# Designing a minibinder against a Nostoc HEAT repeat protein

This site asks a binder to cover greasy side chains while accommodating the charges and exposed backbone beside them. The target, a PBS lyase HEAT domain protein from Nostoc, presents aromatic residues and prolines on its helices, bordered by basic residues and glycine-containing loops. All structures and binding outcomes here come from computation, and none has been measured.

Target sequence: MHDWQYFFNHDRSDLNQGIYRIFEPEWKAEIVHWFSQKDVAKEQKEDFIQALIDCDDGCGDFYRYRAYFLAAEALSQFPECSLGDAIVEQLLKWSYAYFRQDKRDWQILPKPLVKTARKTLELTDRKRVIAAFVHLVHTTESRSILRVAAEKLGTLDPGNKSAIKVLFFGL

Starting binder, 77 residues: MSREERIERIEREVDEIMEEARREPMTRDQVKDLVWELADKHGSDGEGEPPYRLVRRLWEFMKELPDDDDDDDRRRR

The two are predicted to dock like this:
């Protein structure tokens, strides 16, 4: 059993540093499994999640998004995470509803980032994702976001009344 | 193709991005878009992510490029 720093031994000052396990796809399953282990303290799991979402990768956030997606995948094995709602909400924003308050417009995000955020919503805590889509359907002022969110909600939670109202009754 | 061969190909693609940016000046955002496209291409081909050291090398190179203030300027135009 490892402390979380075994996986996240990142040093931006050394380009020749060894393996950064959180950035290598072959390590993902072992890292996600680590979050499921009962003998790992909750505080270790929380600290790792915080480090992932706050990652300063030295690469213009290219890998920060990847660390964030890894944190989201870990929620499937660690649903009691105190940051769980915030993480899923951020995934939703990257997937469907990113609005820049300081510029009063919608940020156009790179297509690969959006694609991966949408895939990650299928891999994270399903219960939280459903709740987040229900909230989005009830709060969004955008008809295009409303329709897309309702379609996804209906797929994730067949028979969901909020989705049915939008999709079949135009509400 | 072996993992080593894929990494060598990605390294050549990184070198090509840097060489292109030197020949025809690019903003940081333009280079970022190429890096995201590189990652999507290799992920779609089942080749995994580009190695951290190669992306980090591109980022250090990008610091030599003009700061991309055009987004703010375009909104004022």
């Amino acid at each position: 059993m490892h402390d979380w720093q075994y996986f996240f031994n990142h040093d931006r000052s050394d380009l020749n540093q060894g393996i950064y396990r959180i950035f290598e796809p072959e390590w993902k399953a072992e890292i996600v499994h680590w979050f499921s282990q009962k003998d790992v303290a909750k505080e270790q799991k929380e600290d790792f999640i915080q480090a992932l979402i706050d990652c300063d990768d030295g690469c213009g956030d290219f890998y920060r998004y990847r660390a964030y997606f890894l944190a989201a995948e870990a929620l499937s094995q660690f649903p009691e995470c105190s940051l769980g709602d915030a993480i899923v909400e951020q995934l939703l924003k990257w997937s469907y509803a990113y609005f820049r308050q300081d510029k009063r417009d919608w940020q156009i995000l790179p297509k690969p980032l959006v694609k991966t955020a949408r895939k990650t919503l299928e891999l994270t805590d399903r219960k939280r994702v459903i709740a987040a889509f229900v909230h989005l359907v009830h709060t969004t002022e955008s008809r295009s976001i409303l329709r897309v969110a309702a379609e996804k909600l209906g797929t994730l939670d067949p028979g969901n009344k909020s989705a049915i109202k939008v999709l079949f009754f135009g509400l | 193709m072996s993992r080593e061969e894929r990494i060598e190909r990605i390294e050549r693609e990184v070198d090509e991005i840097m060489e292109e940016a030197r020949r025809e000046p690019m903003t940081r955002d333009q280079v970022k878009d190429l890096v995201w496209e590189l990652a999507d291409k290799h992920g779609s081909d089942g080749e995994g992510e580009p190695p951290y050291r190669l992306v980090r090398r591109l980022w250090e190179f990008m610091k030599e490029l003009p700061d991309d203030d055009d987004d703010d300027d375009r909104r004022r135009r």

Initially, binder helix 2 covers target Phe62 and the Pro110 to Leu113 stretch. The following loop reaches target Arg66 and Tyr63, and helix 3 lies along target Gly58 to Gly60. Each variant is built on and compared with the reference, the best design so far. Edited positions always belong to the binder.

## The connecting loop and helix 3

Gly48Gln with Pro50Ala, both in the loop, is predicted to be neutral. Gly48 only grazes target Pro25, and glutamine finds no lasting partner. Ala50 loses proline's backbone hydrogen bond to target Tyr63. The pose shifts, dropping the binder's Arg3 salt bridge to target Glu24 but adding packing on target Arg12 and Leu15, which may compensate. The starting design remains the reference.

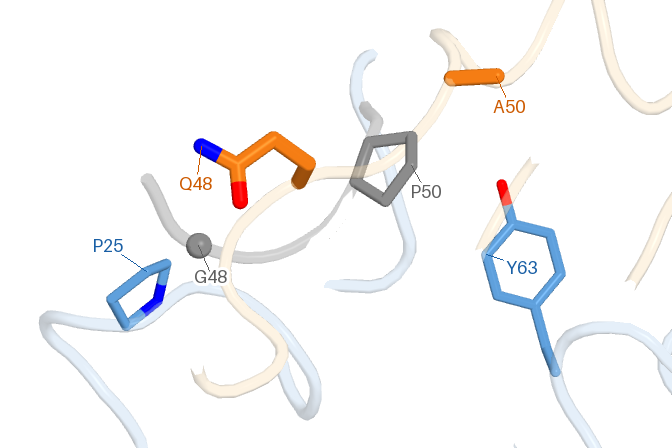
Pro50Ala and Gly48Gln near target Pro25 and Tyr63, with old side chains gray, new ones orange and target residues blue. These views use one predicted model apiece and draw its polar contacts as dashes; the text follows the consensus of the predictions, so the two can differ.

Arg56Leu, in helix 3, leaves predicted affinity about the same and is not kept. Arginine hydrogen-bonds to the backbone of target Arg12 and Gly58 and packs on nearby residues, whereas leucine merely brushes Leu15, Gly58 and Cys59. The arginine's bonds therefore seem dispensable.

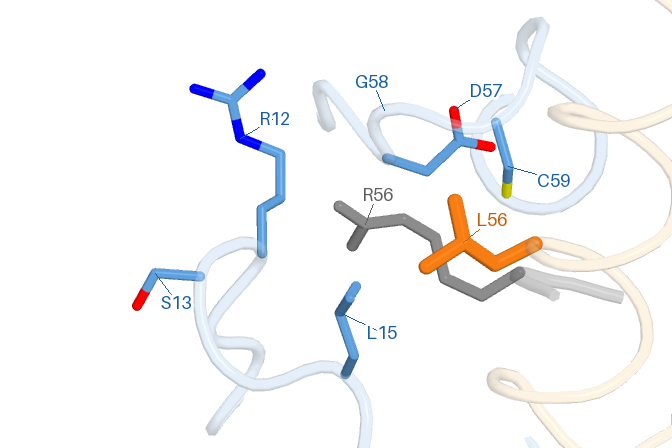
Arg56Leu beside target Arg12, Leu15, Gly58 and Cys59.

## Around target Phe62 and Arg66

Together, Arg3Asn, Trp36His, Asp40Met and Val55Phe are predicted to impair binding. In the reference, Arg3 of helix 1 pairs with target Glu24. On helix 2, Trp36 covers target Phe62 and its surroundings, and Asp40 pairs with target Lys115. Val55 of helix 3 sits against target Cys59, Phe62 and Tyr63. The variant has no reliable pose, so lost charge pairs and crowding at 55 are only possible causes. It is set aside.

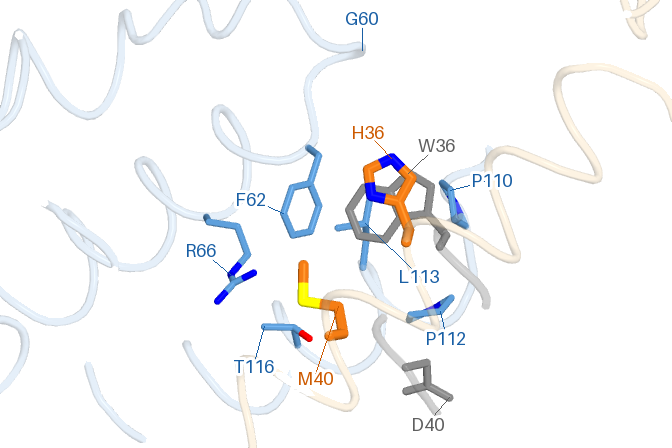
Trp36His and Asp40Met with target Phe62, Arg66, Pro110, Pro112 and Leu113.

Predicted affinity decreases with Glu49Gln, Val55Glu, Asp72Asn and Arg75Gln, which are not retained. The first edit removes the charge that pairs with target Arg66, and the second puts a carboxylate where valine meets nonpolar surface. Positions 72 and 75, in helix 4, have little target contact to lose. Burying a charge at 55 could be costly, but the model cannot place this variant with confidence.

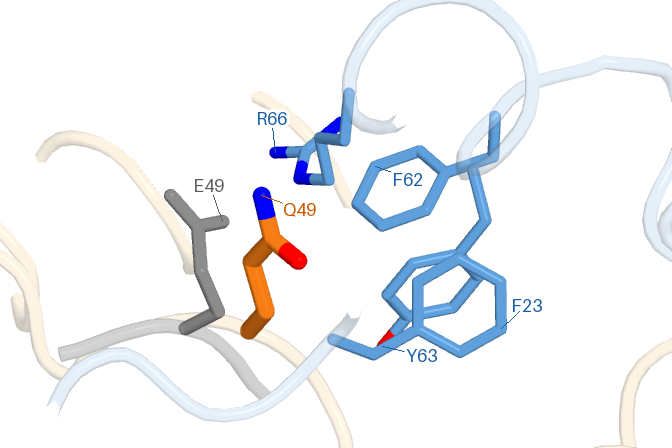
Glu49Gln, laid onto the earlier design's pose, near target Phe23, Phe62, Tyr63 and Arg66.

## Helix 3 at target Gly58

Arg56Lys is predicted to be neutral, leaving the reference unchanged. Lysine keeps the hydrogen bond to the target's Gly58 backbone and the packing on Leu15 and Cys59, but gives up Arg12. As with leucine, the result suggests a tolerant position.

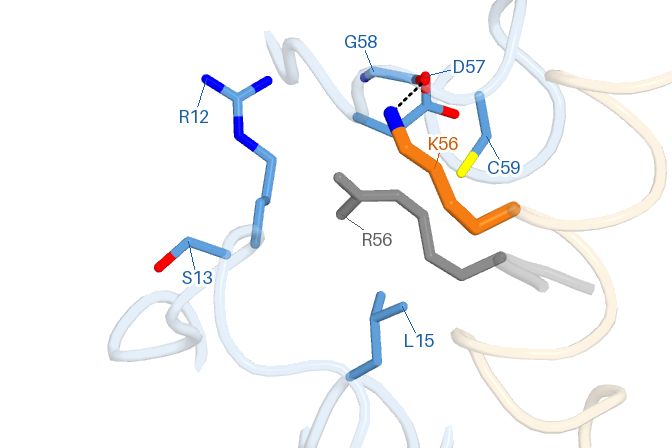
Arg56Lys beside target Arg12, Leu15, Gly58 and Cys59.

## Helix 2 between target Phe62 and Leu113

Trp36His alone is predicted to improve binding. Tryptophan packs on target Phe62, Tyr65, Pro110, Pro112 and Leu113. Histidine keeps Phe62, Pro110 and Leu113 and adds a hydrogen bond to target Arg66. A small ring whose nitrogen can accept a hydrogen bond plausibly suits this nonpolar patch with its basic rim. This variant becomes the reference, and it suggests that the earlier four-edit loss involved the accompanying edits.

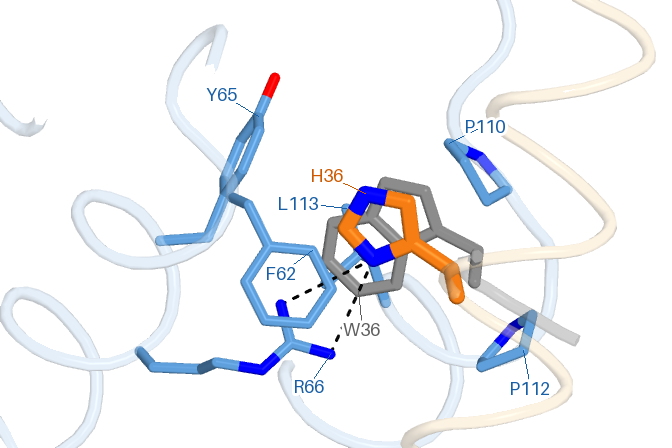
Trp36His among target Phe62, Tyr65, Arg66, Pro110, Pro112 and Leu113.

## The loop and the face of helix 3

The combination of Gly48Lys, Glu49Gly, Tyr52Lys and Arg56Phe is predicted to be deleterious, though with some doubt. Lys48 makes little contact, and Gly49 loses both the salt bridge to target Arg66 and the packing on Phe23. In helix 3, Tyr52 packs on target His10, Cys59 and Tyr63 and bonds to the Asp57 backbone; lysine instead bonds to target Asp11, Gln17 and Gly18. Phe56 trades a backbone hydrogen bond for packing. The binder's His36 and Asp40 also lose their polar links, so the new contacts may not repay the losses. None of these edits is kept.

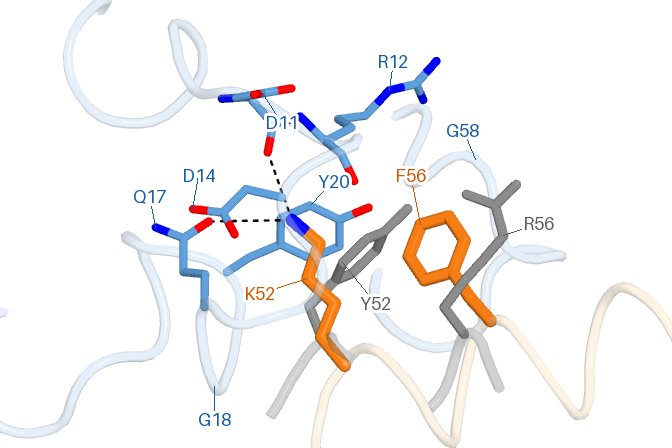
Tyr52Lys and Arg56Phe near target Asp11, Arg12, Gln17, Gly18, Tyr20 and Gly58.

With Trp59Arg, further along helix 3, predicted affinity decreases sharply. Both residues pack on target Cys59 and Gly60, and arginine even adds a hydrogen bond to the Gly58 backbone. Glycine leaves backbone exposed, and a broad, rigid indole probably covers it better than a flexible, charged chain. Trp59 stays.

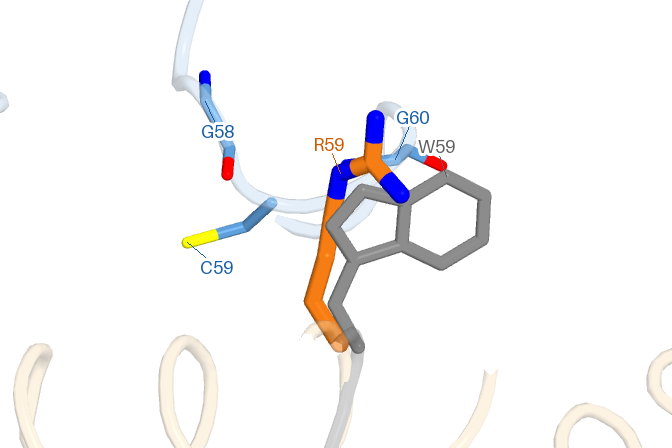
Trp59Arg against target Gly58, Cys59 and Gly60.

Glu49Tyr, in the loop, is predicted to impair binding severely and is discarded. Tyrosine still packs on target Phe23 and Arg66 but cannot form the salt bridge, and binder Arg56 leaves target Cys59. The large ring may fit poorly here, with too little gained to offset the lost charge pair.

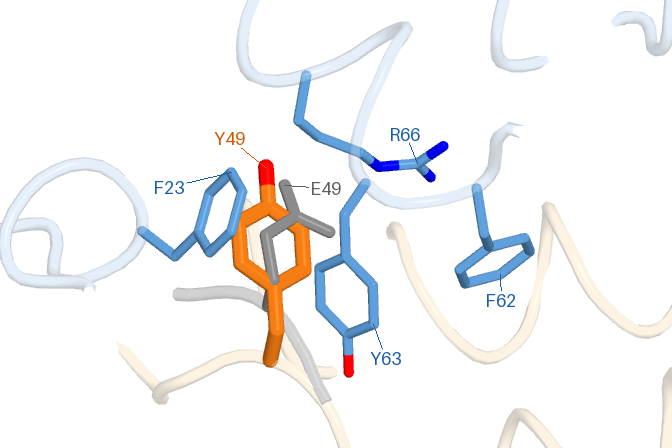
Glu49Tyr with target Phe23, Phe62, Tyr63 and Arg66.

Pairing Gly48Ile in the loop with Arg53Gln in helix 3 is predicted to be deleterious. Ile48 has no stable target contact, while Gln53 packs on target Leu15, which arginine only skims. Binder His36 loses its hydrogen bond to target Arg66. That loss, or a stiffer loop, might explain the result, but the edits cannot be separated. The reference stands.

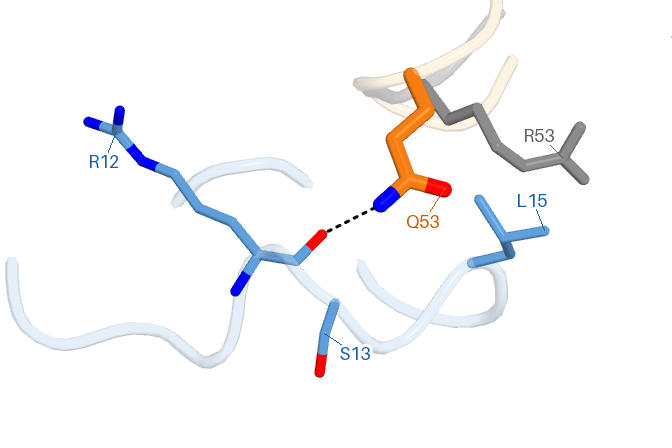
Arg53Gln near target Arg12, Ser13 and Leu15, with the old binder laid onto the new pose.

## Helix 2 at target Pro110

Predicted affinity increases with Asp33Gln and Asp69Glu. In helix 2, Asp33 hardly reaches target Pro110, whereas the longer, neutral glutamine packs on it and hydrogen-bonds to the Lys111 backbone. Loop position 69 makes no steady contact with either side chain. Gln33 is thus the likelier contributor, although it is not tested alone. Both edits enter the reference.

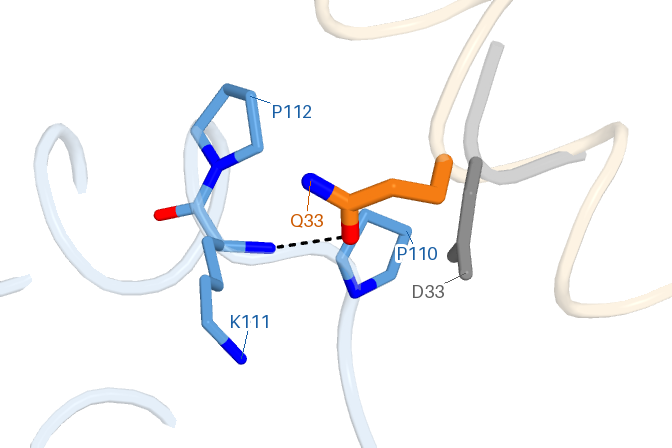
Asp33Gln beside target Pro110, Lys111 and Pro112.

## The aromatic patch and the target's Arg12 loop

Val35Leu, Glu49Ile, Arg53Pro and Arg56His are jointly predicted to be beneficial. Leu35 in helix 2 keeps valine's contact with target Phe62. Ile49 gives up the Arg66 salt bridge but packs on target Tyr63 as well as Phe23 and Arg66, so a charge here is not essential. Pro53, near the start of helix 3 where proline is readily accommodated, packs on target Arg12, Ser13 and Leu15. His56 retains only target Cys59, ending a close approach between two arginines. The pose shifts, and binder Tyr52 gains a hydrogen bond to target Arg12. Closer packing and less repulsion may both contribute, and all four edits are carried forward.

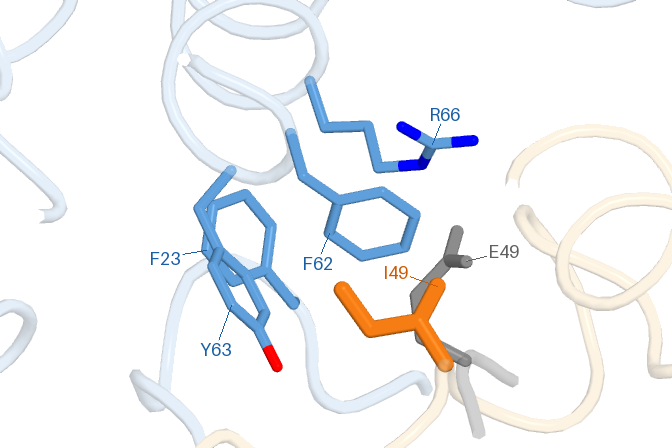
Glu49Ile with target Phe23, Phe62, Tyr63 and Arg66.

His36Trp with Val55Ile is predicted to be strongly deleterious. Tryptophan adds packing on target Tyr65 but loses the hydrogen bond to Arg66. Ile55 touches the same target residues as valine. Binder Pro51 leaves target Leu15, and Tyr52 leaves target Arg12, suggesting that added bulk disturbs the fit. This agrees with the earlier preference for histidine, although Ile55 may share the cost. Neither edit is adopted.

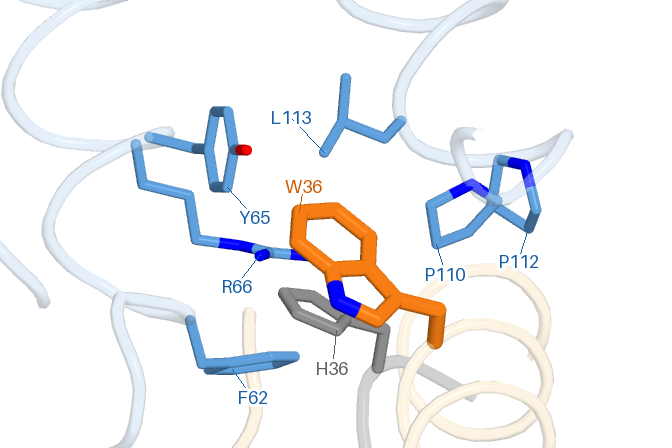
His36Trp among target Phe62, Tyr65, Arg66, Pro110, Pro112 and Leu113.

Leu35Phe, Ile49Asp, Tyr52Glu and Glu69Gln bring a large decrease in predicted affinity. Phe35 stays on target Phe62, and Gln69 reaches target Gln107 and Ile108. Asp49 and Glu52 form salt bridges with target Arg66 and Arg12, respectively. However, position 49 leaves target Phe23, position 52 loses target Cys59 and its bonds to the Gly18 and Asp57 backbones, and binder His36 loses its hydrogen bond. Charges are costly to strip of water, which may be why the new pairs do not compensate. The reference is retained.

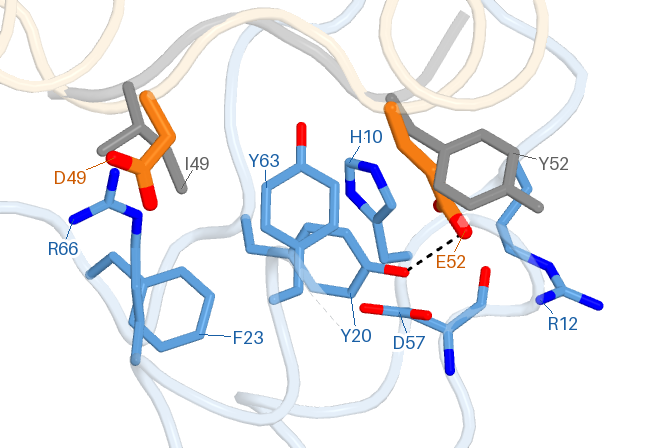
Tyr52Glu and Ile49Asp near target His10, Arg12, Tyr20, Phe23, Tyr63 and Arg66.

The set Arg3Tyr, Leu35Phe, Ile49Leu and Pro53Val is predicted to impair binding greatly and is not kept. Tyr3 loses arginine's hydrogen bond to the target's Asn16 backbone. Phe35 still meets target Phe62, and Leu49 adds it to isoleucine's contacts. Val53 keeps only Leu15 of proline's three target partners. The pose shifts, and binder Tyr52 loses its bonds to target Arg12 and Gly18. A looser hold on that target loop is a plausible cause, though no single edit can be blamed.

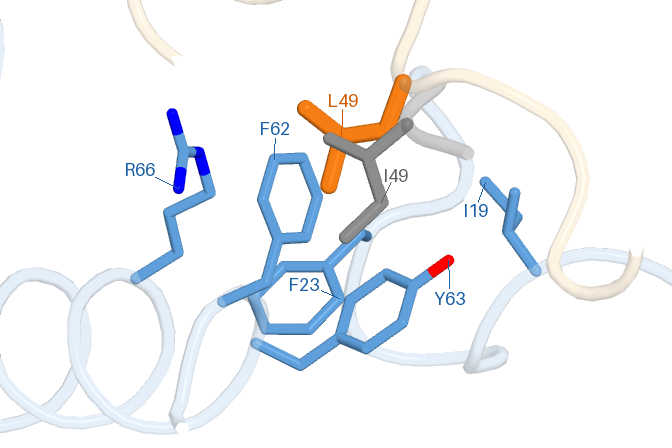
Ile49Leu with target Ile19, Phe23, Phe62, Tyr63 and Arg66.

## What the target wants from a binder

The best design carries Asp33Gln, Val35Leu, Trp36His, Glu49Ile, Arg53Pro, Arg56His and Asp69Glu. Its predicted binding is far better than that of the start, and its interface is modelled with confidence.

Final binder: MSREERIERIEREVDEIMEEARREPMTRDQVKQLLHELADKHGSDGEGIPPYPLVHRLWEFMKELPDDEDDDDRRRR

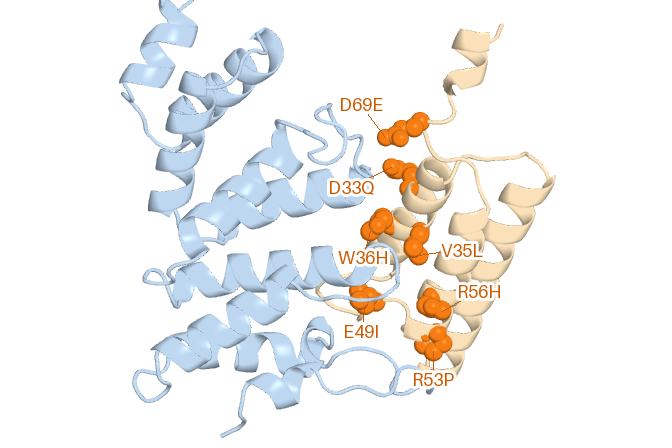
The final complex, with the target pale blue, the binder pale orange and side chains that differ from the start shown as orange spheres.

The predictions favor compact packing around target Phe62 and Tyr63, with hydrogen bonds at the margins. The clearest preferences, each from a single edit, are histidine over tryptophan at binder position 36, within reach of target Arg66, and tryptophan over arginine at 59, above target Cys59 and Gly60.

Combined edits give less certain support to Gln33 at target Pro110 and Lys111, aliphatic Leu35, Ile49 and Val55 on the aromatic patch, and Tyr52 and Pro53 against the target's Arg12 loop. Position 56 appears tolerant.

The predictions disfavor tyrosine at 49 and, more tentatively, phenylalanine at 35, larger or charged residues at 55, and charges at 52. An added salt bridge or hydrogen bond does not ensure higher predicted affinity, especially when it replaces a well-seated aromatic ring.